The target is the chemotaxis protein CheW from Vibrio, or possibly one domain of it: MKLSGLRIEPTDKSTVVESEKYLEFKVDGKLFAYNINKVAEIMEFPEIESIPLSPEFLLGAINLRGNVIPIIDLAICLNRESNPVTAKTCVVISDVDYQGTVYKIGNKVDIVTRVMDIETGQIDQAPDLAGQLDHRVLVGVAKLDNRLLSILNVDKLMTYAQLAWLKESQFSDEQHLAQ

The starting binder is a 126-residue nanobody: QVQLQESGGGLVQAGGSLRLSCAASGGTISSYSMAWFRQAPGKAREFAAGIWVNVDEPDYEDSVKGRFTISRDNAKNTMYLQMNSLKPEDTAVYYCAAIEPGKVYDWSKDEDYHYWGKGTQVTVSS

In silico complex, binder last:
Amino acid sequence: MKLSGLRIEPTDKSTVVESEKYLEFKVDGKLFAYNINKVAEIMEFPEIESIPLSPEFLLGAINLRGNVIPIIDLAICLNRESNPVTAKTCVVISDVDYQGTVYKIGNKVDIVTRVMDIETGQIDQAPDLAGQLDHRVLVGVAKLDNRLLSILNVDKLMTYAQLAWLKESQFSDEQHLAQ
Amino acid sequence: QVQLQESGGGLVQAGGSLRLSCAASGGTISSYSMAWFRQAPGKAREFAAGIWVNVDEPDYEDSVKGRFTISRDNAKNTMYLQMNSLKPEDTAVYYCAAIEPGKVYDWSKDEDYHYWGKGTQVTVSS
């Protein structure tokens, strides 16, 4: 009987390698990603109904199977140049948590490139670029196969003012249920 | 309802190549996210390669990256799996599968796929 306890026990939980799936996409020539659990749907860029007097970040809205979903210009939310729509342009519909309520928001992206697994240890959560200015929106940066991938926090991409505007214009799950 | 039929399996020596075909009827393949799954003897069916609607690049299980290439020919309504540098551990029944686009899934899981072929045997001898 060998109960001496000299045996190698399971390692510290902190050494367990975790991997999650990400959706990689491009905006204004740069690569970004969302965790796929925040992505509800990917669709071709549709015809969009304009919203009168809307802010510049808001391209309009669509009716997706009875749900009115706002479409934002992700380039503008990232303070980058907005590119024209092409055959590759997509809308990434994301689940955004704001004040405990989940909103479906479409994100215009220039192309959705791939789905991939990224180990949590591959993500540099504190890249030191003179000031670390967007750690509010940036989960981290991953180096993958000769490319840099900026991982975004979908819940923090929009400013409080932008989110408040969307909330007051009734883009919530309650609108969906109220008909 | 799309119907799927695999072909191109067979016996090949290690280091050799095969191309599998998945012919579709009753639907247009470009409207579906599609994948190849494989089931080795005595093992669970596992994801090998996938090609997704509205995603530019295919995805591959790590053990086949660089050796397998998934592609589609929309004019022939057929998906392919080009398998190079084959190894004995690639021996399996290969299935093509499809799912209608919409909600994003963990597309490596066979439980979410609605349409399946009958499978084609690939045997790699050492």
């Amino acid at each position: 009987m060998k109960l001496s306890g000299l045996r190698i026990e399971p390692t510290d939980k902190s050494t367990v390698v975790e991997s999650e799936k990400y959706l990689e996409f491009k905006v204004d020539g740069k690569l970004f990603a969302y965790n796929i659990n925040k992505v509800a749907e990917i669709m071709e860029f549709p015809e969009i109904e304009s919203i009168p007097l809307s802010p510049e970040f808001l391209l309009g809205a669509i009716n997706l199977r009875g749900n009115v979903i706002p479409i934002i210009d992700l380039a503008i939310c990232l303070n980058r140049e907005s590119n024209p729509v092409t055959a590759k342009t997509c809308v990434v519909i994301s689940d955004v948590d704001y004040q405990g309520t989940v909103y479906k928001i479409g994100n215009k992206v220039d192309i959705v490139t791939r789905v991939m697994d990224i180990e949590t240890g591959q993500i540099d959560q504190a890249p030191d670029l003179a000031g670390q200015l967007d750690h509010r929106v940036l989960v981290g940066v991953a180096k993958l196969d000769n490319r840099l991938l900026s991982i975004l926090n979908v819940d923090k991409l929009m400013t409080y003012a932008q989110l408040a505007w969307l909330k007051e214009s009734q883009f919530s799950d309650e609108q969906h249920l109220a008909q | 309802q799309v119907q799927l039929q695999e072909s191109g399996g067979g016996l090949v020596q290690a280091g050799g190549s095969l191309r599998l075909s998945c012919a579709a009827s009753g639907g247009t393949i470009s409207s579906y996210s599609m994948a190849w799954f494989r089931q080795a003897p005595g093992k669970a069916r596992e994801f090998a390669a996938g090609i997704w609607v509205n995603v530019d690049e295919p995805d591959y299980e790590d053990s086949v990256k660089g050796r397998f290439t998934i592609s589609r020919d929309n004019a022939k309504n057929t998906m392919y799996l080009q398998m190079n540098s084959l190894k004995p551990e690639d021996t399996a029944v290969y299935y093509c599968a499809a799912i209608e686009p919409g909600k994003v899934y963990d597309w490596s899981k066979d439980e979410d796929y609605h349409y399946w072929g009958k499978g084609t045997q690939v045997t790699v001898s050492s």

Residues are numbered sequentially along each chain, without an antibody numbering scheme. All structures and binding effects here are computed, and only experiments could confirm them.

The nanobody sits on a patch made mostly of β-strands. In its CDR2 loop, Asp56 and Glu57 form backbone hydrogen bonds to the target's Val112–Thr113 stretch, plus salt bridges to target Lys88 and Arg114, respectively. In CDR3, Val104 lies along target residues 39–42 and hydrogen-bonds to the backbone of Ala40, while Trp107 rests on target Val115. Each mutant is built on, and compared with, the baseline, meaning the best design so far.

What do N54G, G102Y and S108D do together? The binder's Asn54 packs against target Ile42 and Met43 and hydrogen-bonds to the Ile42 backbone. Its Gly102 grazes target residues 40–42, and its Ser108 grazes target Lys21.

Result: The mutant is much less likely to bind, by the model, and has no reliable pose. Lost contacts at 54 or crowding at 102 could contribute, but the effects cannot be separated.

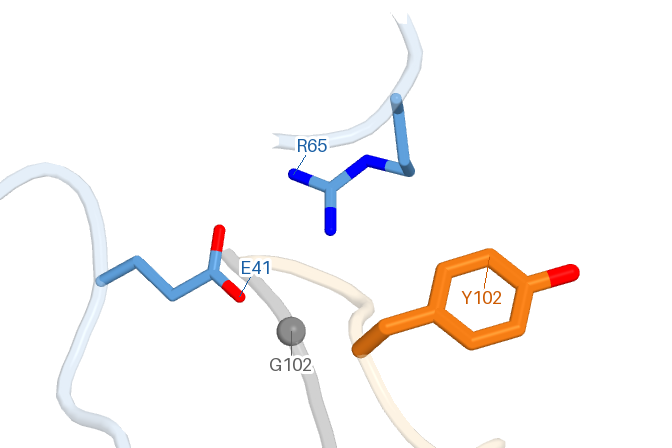
G102Y overlaid on the baseline pose near target Glu41 and Arg65, with the old side chain gray, the new one orange and target residues blue. Each close-up shows one of several predicted models, with close polar atoms joined by dashes; the text counts only contacts that most of the models share.

How does K103R fare? Lys103, in the binder's CDR3, only brushes target Ala40.

Result: The calculation strongly disfavors it and finds no convincing placement. Arginine keeps the positive charge, and so faint a contact does not explain the loss.

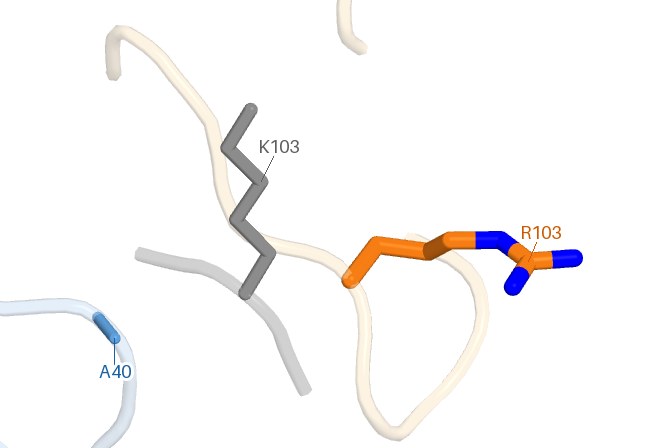
K103R overlaid on the baseline pose beside target Ala40.

What happens with N54F? It puts an aromatic ring where the binder's asparagine meets target Ile42 and Met43.

Result: It is predicted to destabilize the complex greatly, leaving the pose uncertain. Phenylalanine has no side-chain hydrogen-bonding group, which may matter in this baseline.

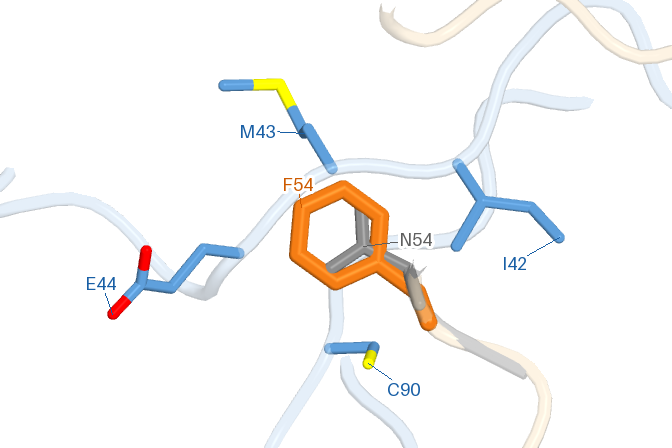
N54F with target Ile42, Met43, Glu44 and Cys90.

What is the effect of D59L? The binder's Asp59, in CDR2, lightly touches target Lys21 and Val115.

Result: Binding becomes far less likely, by the model, with no settled arrangement. Leucine may give up a useful attraction between the aspartate and that lysine.

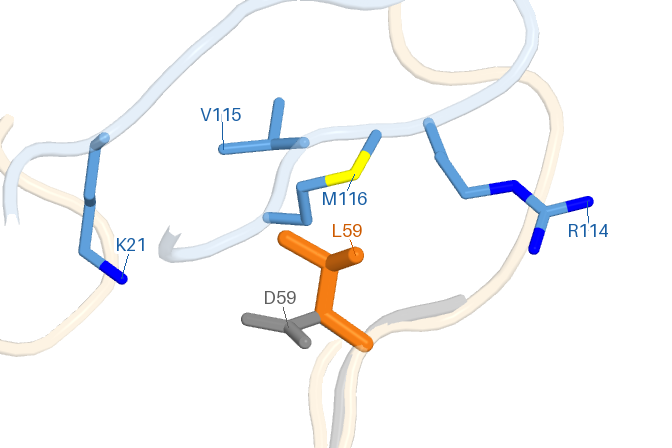
D59L overlaid on the baseline pose near target Lys21, Arg114 and Val115.

How do E57W, K103A and D106Y act in combination? The binder's Glu57 lies against target Thr113 and pairs with Arg114, its Lys103 brushes target Ala40, and its Asp106 packs against target Lys21.

Result: This set is heavily disfavored by the calculation, and no dependable pose emerges. Two acids beside positive target residues disappear at once, though no single mutation can be blamed.

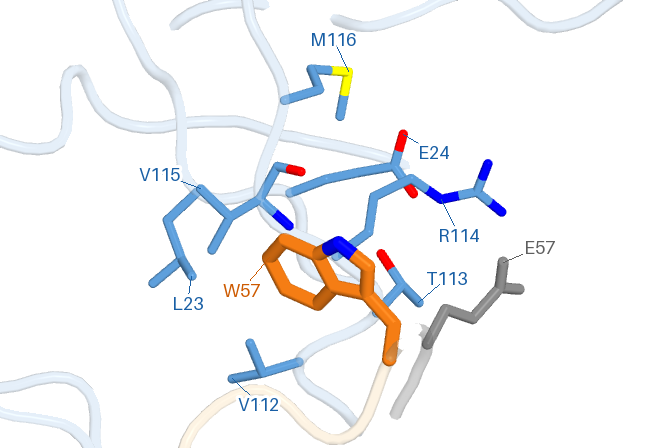
E57W overlaid on the baseline pose near target Leu23, Thr113, Arg114 and Val115.

What does D106L do alone? It replaces the binder's acid beside target Lys21 with a hydrophobic side chain of similar size.

Result: A large destabilization is predicted, and the model cannot place the binder reliably. As with the tyrosine tried here, losing the negative charge beside the lysine is a plausible cause.

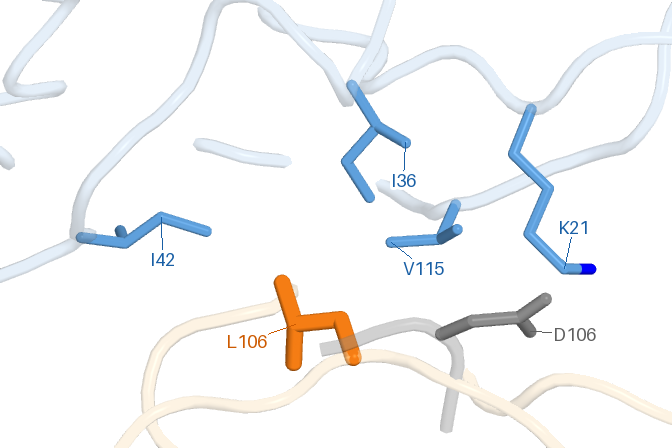
D106L overlaid on the baseline pose near target Lys21, Ile36, Ile42 and Val115.

What follows from N54Y, K103Y and Y105M? The binder's Asn54 contacts target Ile42 and Met43, while its Lys103 and Tyr105 skim target Ala40 and Ile36, respectively.

Result: By the model, this mutant is far less likely to bind. With three mutations and no trustworthy pose, the cause stays open.

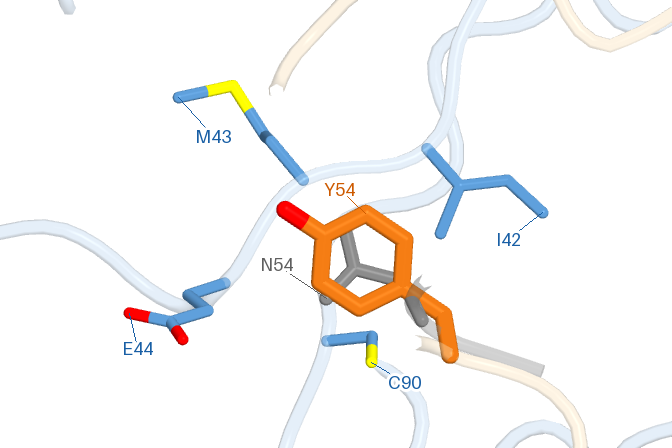
N54Y with target Ile42, Met43, Glu44 and Cys90.

How does the binder respond to N54D, D59R and G102T? Its Asn54 hydrogen-bonds to target Ile42, its Asp59 sits near target Lys21 and Val115, and its Gly102 skims target residues 40–42.

Result: The calculation disfavors the trio by a wide margin and gives no clear pose. Aspartate cannot donate a hydrogen bond as asparagine can, and arginine could repel target Lys21, but neither effect is isolated.

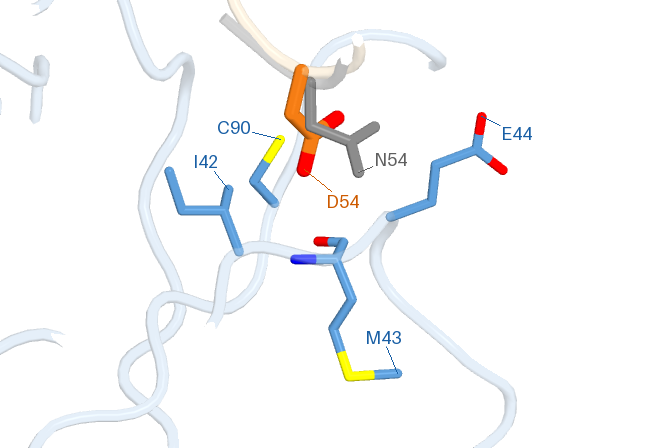
N54D overlaid on the baseline pose near target Ile42, Met43, Glu44 and Cys90.

What comes of N54G, V104T and Y105F? The binder's Asn54 meets target Ile42 and Met43, its Val104 covers target residues 39–42, and its Tyr105 grazes target Ile36.

Result: These mutations are predicted to destabilize the complex severely, with the docking left unresolved. Threonine keeps valine's shape but brings a hydroxyl to a largely hydrophobic contact, which is one possible cost.

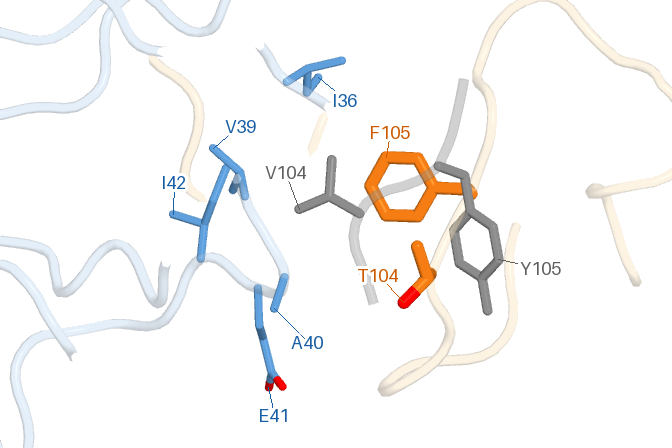
V104T and Y105F overlaid on the baseline pose near target Ile36 and residues 39–42.

What does D59R do by itself? It reverses the binder's charge at a light contact with target Lys21 and Val115.

Result: The mutant is much less likely to bind, by the model, and its placement is unreliable. Since leucine also fares poorly here, loss of the acid may matter as much as any repulsion.

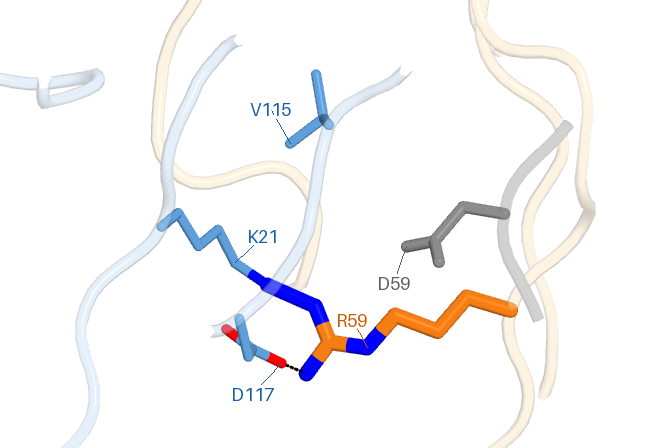
D59R with target Lys21, Val115 and Asp117.

How do E57K, D59K and G102R play out? The binder's Glu57 pairs with target Arg114, its Asp59 lies near target Lys21, and its Gly102 passes close to target residues 40–42.

Result: They are strongly disfavored by the calculation, which yields no credible pose. Adding positive charge opposite a lysine and an arginine is a likely contributor.

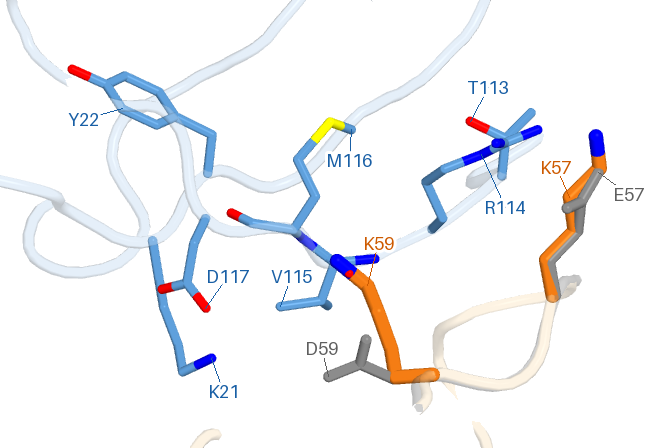
D59K and E57K overlaid on the baseline pose near target Lys21, Thr113, Arg114 and Val115.

What about K103V? A short, branched side chain replaces the binder's lysine at its slight contact with target Ala40.

Result: The complex is predicted to be greatly destabilized, with no well-defined pose. The contacts offer no explanation.

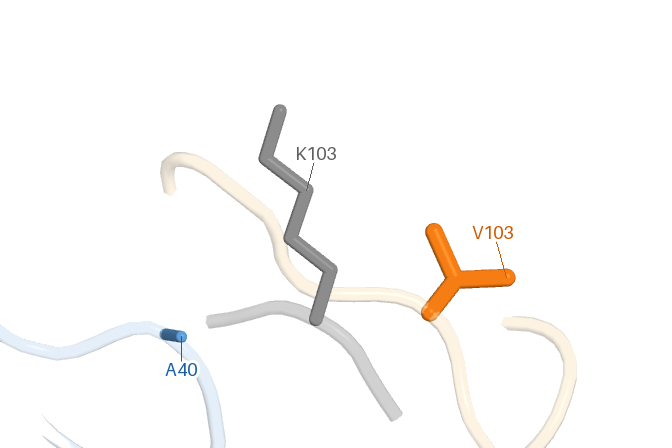
K103V overlaid on the baseline pose beside target Ala40.

What does V55F change? Val55, in the binder's CDR2, nestles against target Val112 and Arg114.

Result: The model rates binding far less likely and settles on no firm arrangement. A ring may be too bulky beside the backbone hydrogen bonds of binder residues 56 and 57.

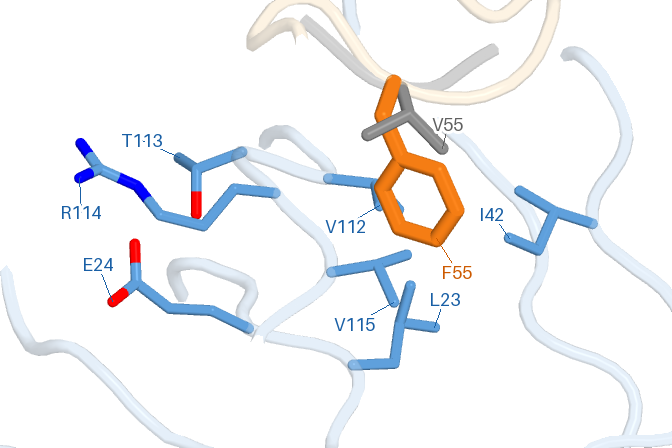
V55F overlaid on the baseline pose near target Leu23, Ile42, Val112 and Arg114.

And V55Y? The same binder valine, against target Val112 and Arg114, becomes a ring bearing a hydroxyl.

Result: It too is sharply disfavored by the calculation and lacks a reliable pose. The two aromatic results suggest that this site suits a compact side chain.

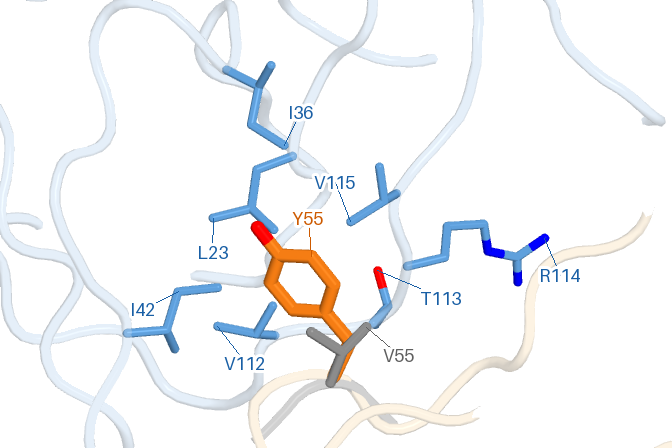
V55Y overlaid on the baseline pose near target Leu23, Ile42, Val112 and Arg114.

What is the effect of D56E? The binder's Asp56 pairs with target Lys88, packs against Ile111 and Thr113, and makes backbone hydrogen bonds with Val112 and Thr113.

Result: The mutation is predicted to stabilize the complex and joins the baseline. Glu56 keeps these interactions and adds packing against target Lys88 and Val112, although the binder's Glu57 loses its salt bridge to target Arg114. The extra methylene probably lets the acid reach the lysine while covering more surface.

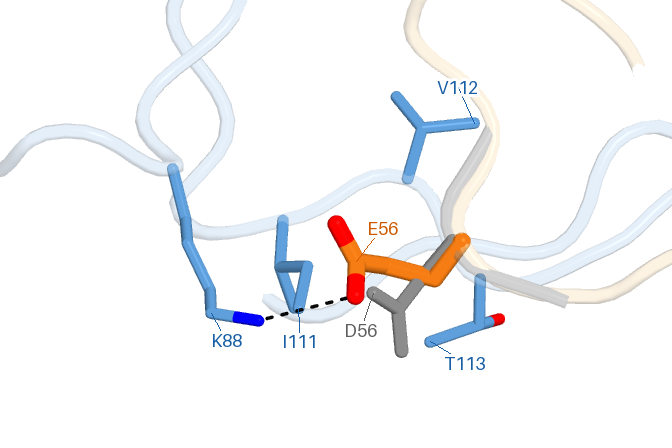
D56E with target Lys88, Ile111, Val112 and Thr113.

What do S33N, N54F and K103R do on this baseline? The binder's Ser33, in CDR1, and Lys103 have no lasting target contact here, while its Asn54 packs against target Ile42 and Met43 and hydrogen-bonds to the Ile42 backbone.

Result: The mutant is much more likely to bind, by the model, and all three mutations carry forward. Phe54 gives up the hydrogen bond but extends its packing to target Glu44 and Cys90. Arg103 grazes target Ala40 and Glu41, and Asn33 stays off the target. The binder's Gly102 gains a backbone hydrogen bond to target Ile42, and its Val55 reaches target Val115.

Broader packing and the new bond may account for the gain. Yet N54F and K103R were each disfavored alone in the starting design, so their effects seem to depend on context, and no one mutation earns the credit.

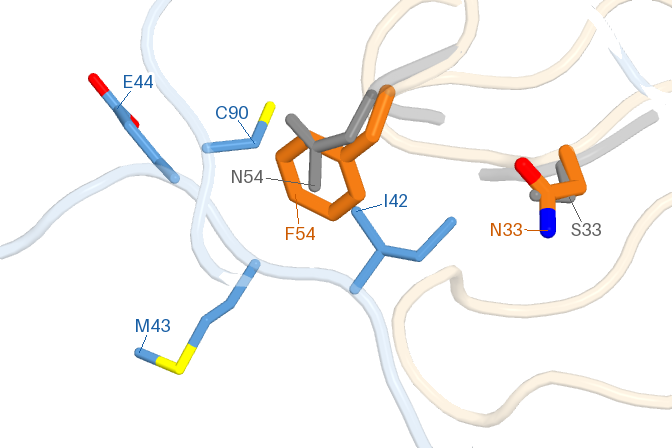
N54F and S33N, with target Ile42, Met43, Glu44 and Cys90.

How do F54W, V55Y and E57Y fare together? The binder's Phe54 covers target residues 42–44 and Cys90, its Val55 touches target Val112, Arg114 and Val115, and its Glu57 lies along target Thr113 and Arg114.

Result: A large destabilization is predicted, so the baseline stands. Tyr55 adds contacts with target Leu23, Ile42 and Thr113, and Tyr57 keeps the glutamate's contacts. However, Trp54 loses target Glu44, and the binder's Glu56 loses its salt bridge to target Lys88. Three larger side chains may shift the loop, at a cost that the added contact does not repay.

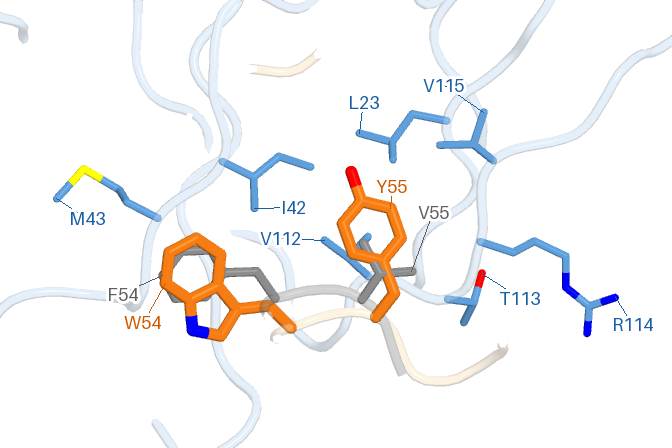
V55Y and F54W with target Leu23, Ile42, Met43 and residues 112–115.

What results from I29V, W52Y and D110P? The binder's Ile29, in CDR1, and Asp110, in CDR3, make no persistent target contact, and its Trp52, in CDR2, just reaches target Val115.

Result: The calculation favors this mutant, which becomes the baseline. Tyr52 packs against target Val115, while Val29 and Pro110 remain off the target. The smaller ring may seat better and proline may stiffen CDR3, but neither mutation is tested alone.

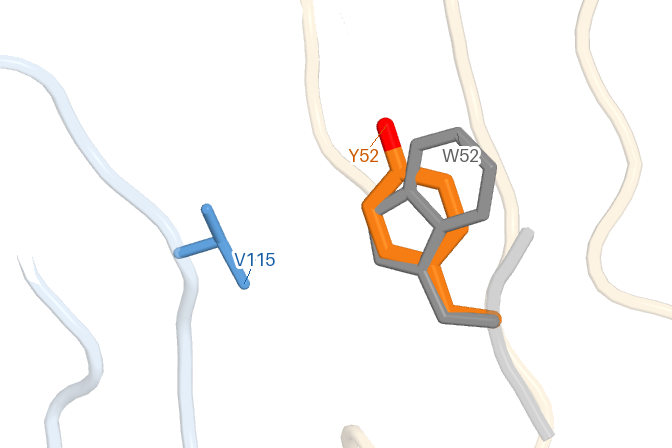
W52Y beside target Val115.

The best design overall carries I29V, S33N, W52Y, N54F, D56E, K103R and D110P. It has a confidently modelled interface and is far more likely to bind than the start, by the model: QVQLQESGGGLVQAGGSLRLSCAASGGTVSSYNMAWFRQAPGKAREFAAGIYVFVEEPDYEDSVKGRFTISRDNAKNTMYLQMNSLKPEDTAVYYCAAIEPGRVYDWSKPEDYHYWGKGTQVTVSS

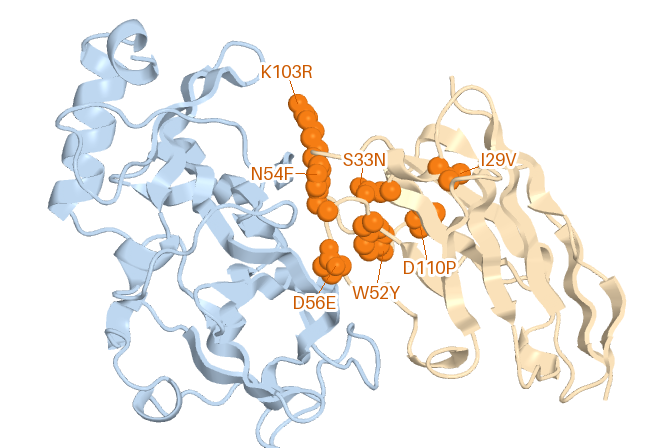
The whole final complex, with the target pale blue, the binder pale orange and side chains that differ from the start as orange spheres.

For this target, the predictions favor a binder that hydrogen-bonds to the strand backbones, with binder Glu56 and Glu57 meeting target Val112 and Thr113, and binder Gly102 and Val104 meeting target Ile42 and Ala40. Around these bonds they favor closely fitted hydrophobic groups: compact valines at binder positions 55 and 104, Tyr52 and Trp107 on target Val115, and, alongside its companion mutations, Phe54 over target Ile42, Met43 and Cys90.

They also favor acids facing the target's lysines. In the final model, binder Glu56 pairs with target Lys88 and binder Asp106 with target Lys21, and binder position 59 is best left as aspartate. The calculations argue against aromatic rings at binder position 55, removing the acids at 59 or 106, and adding positive charge opposite target Lys21 and Arg114. Replacements for binder Gly102 are disfavored too, though tested only in combinations. Binder Arg103 ends up near the like-charged target Arg65, a possible remaining weakness.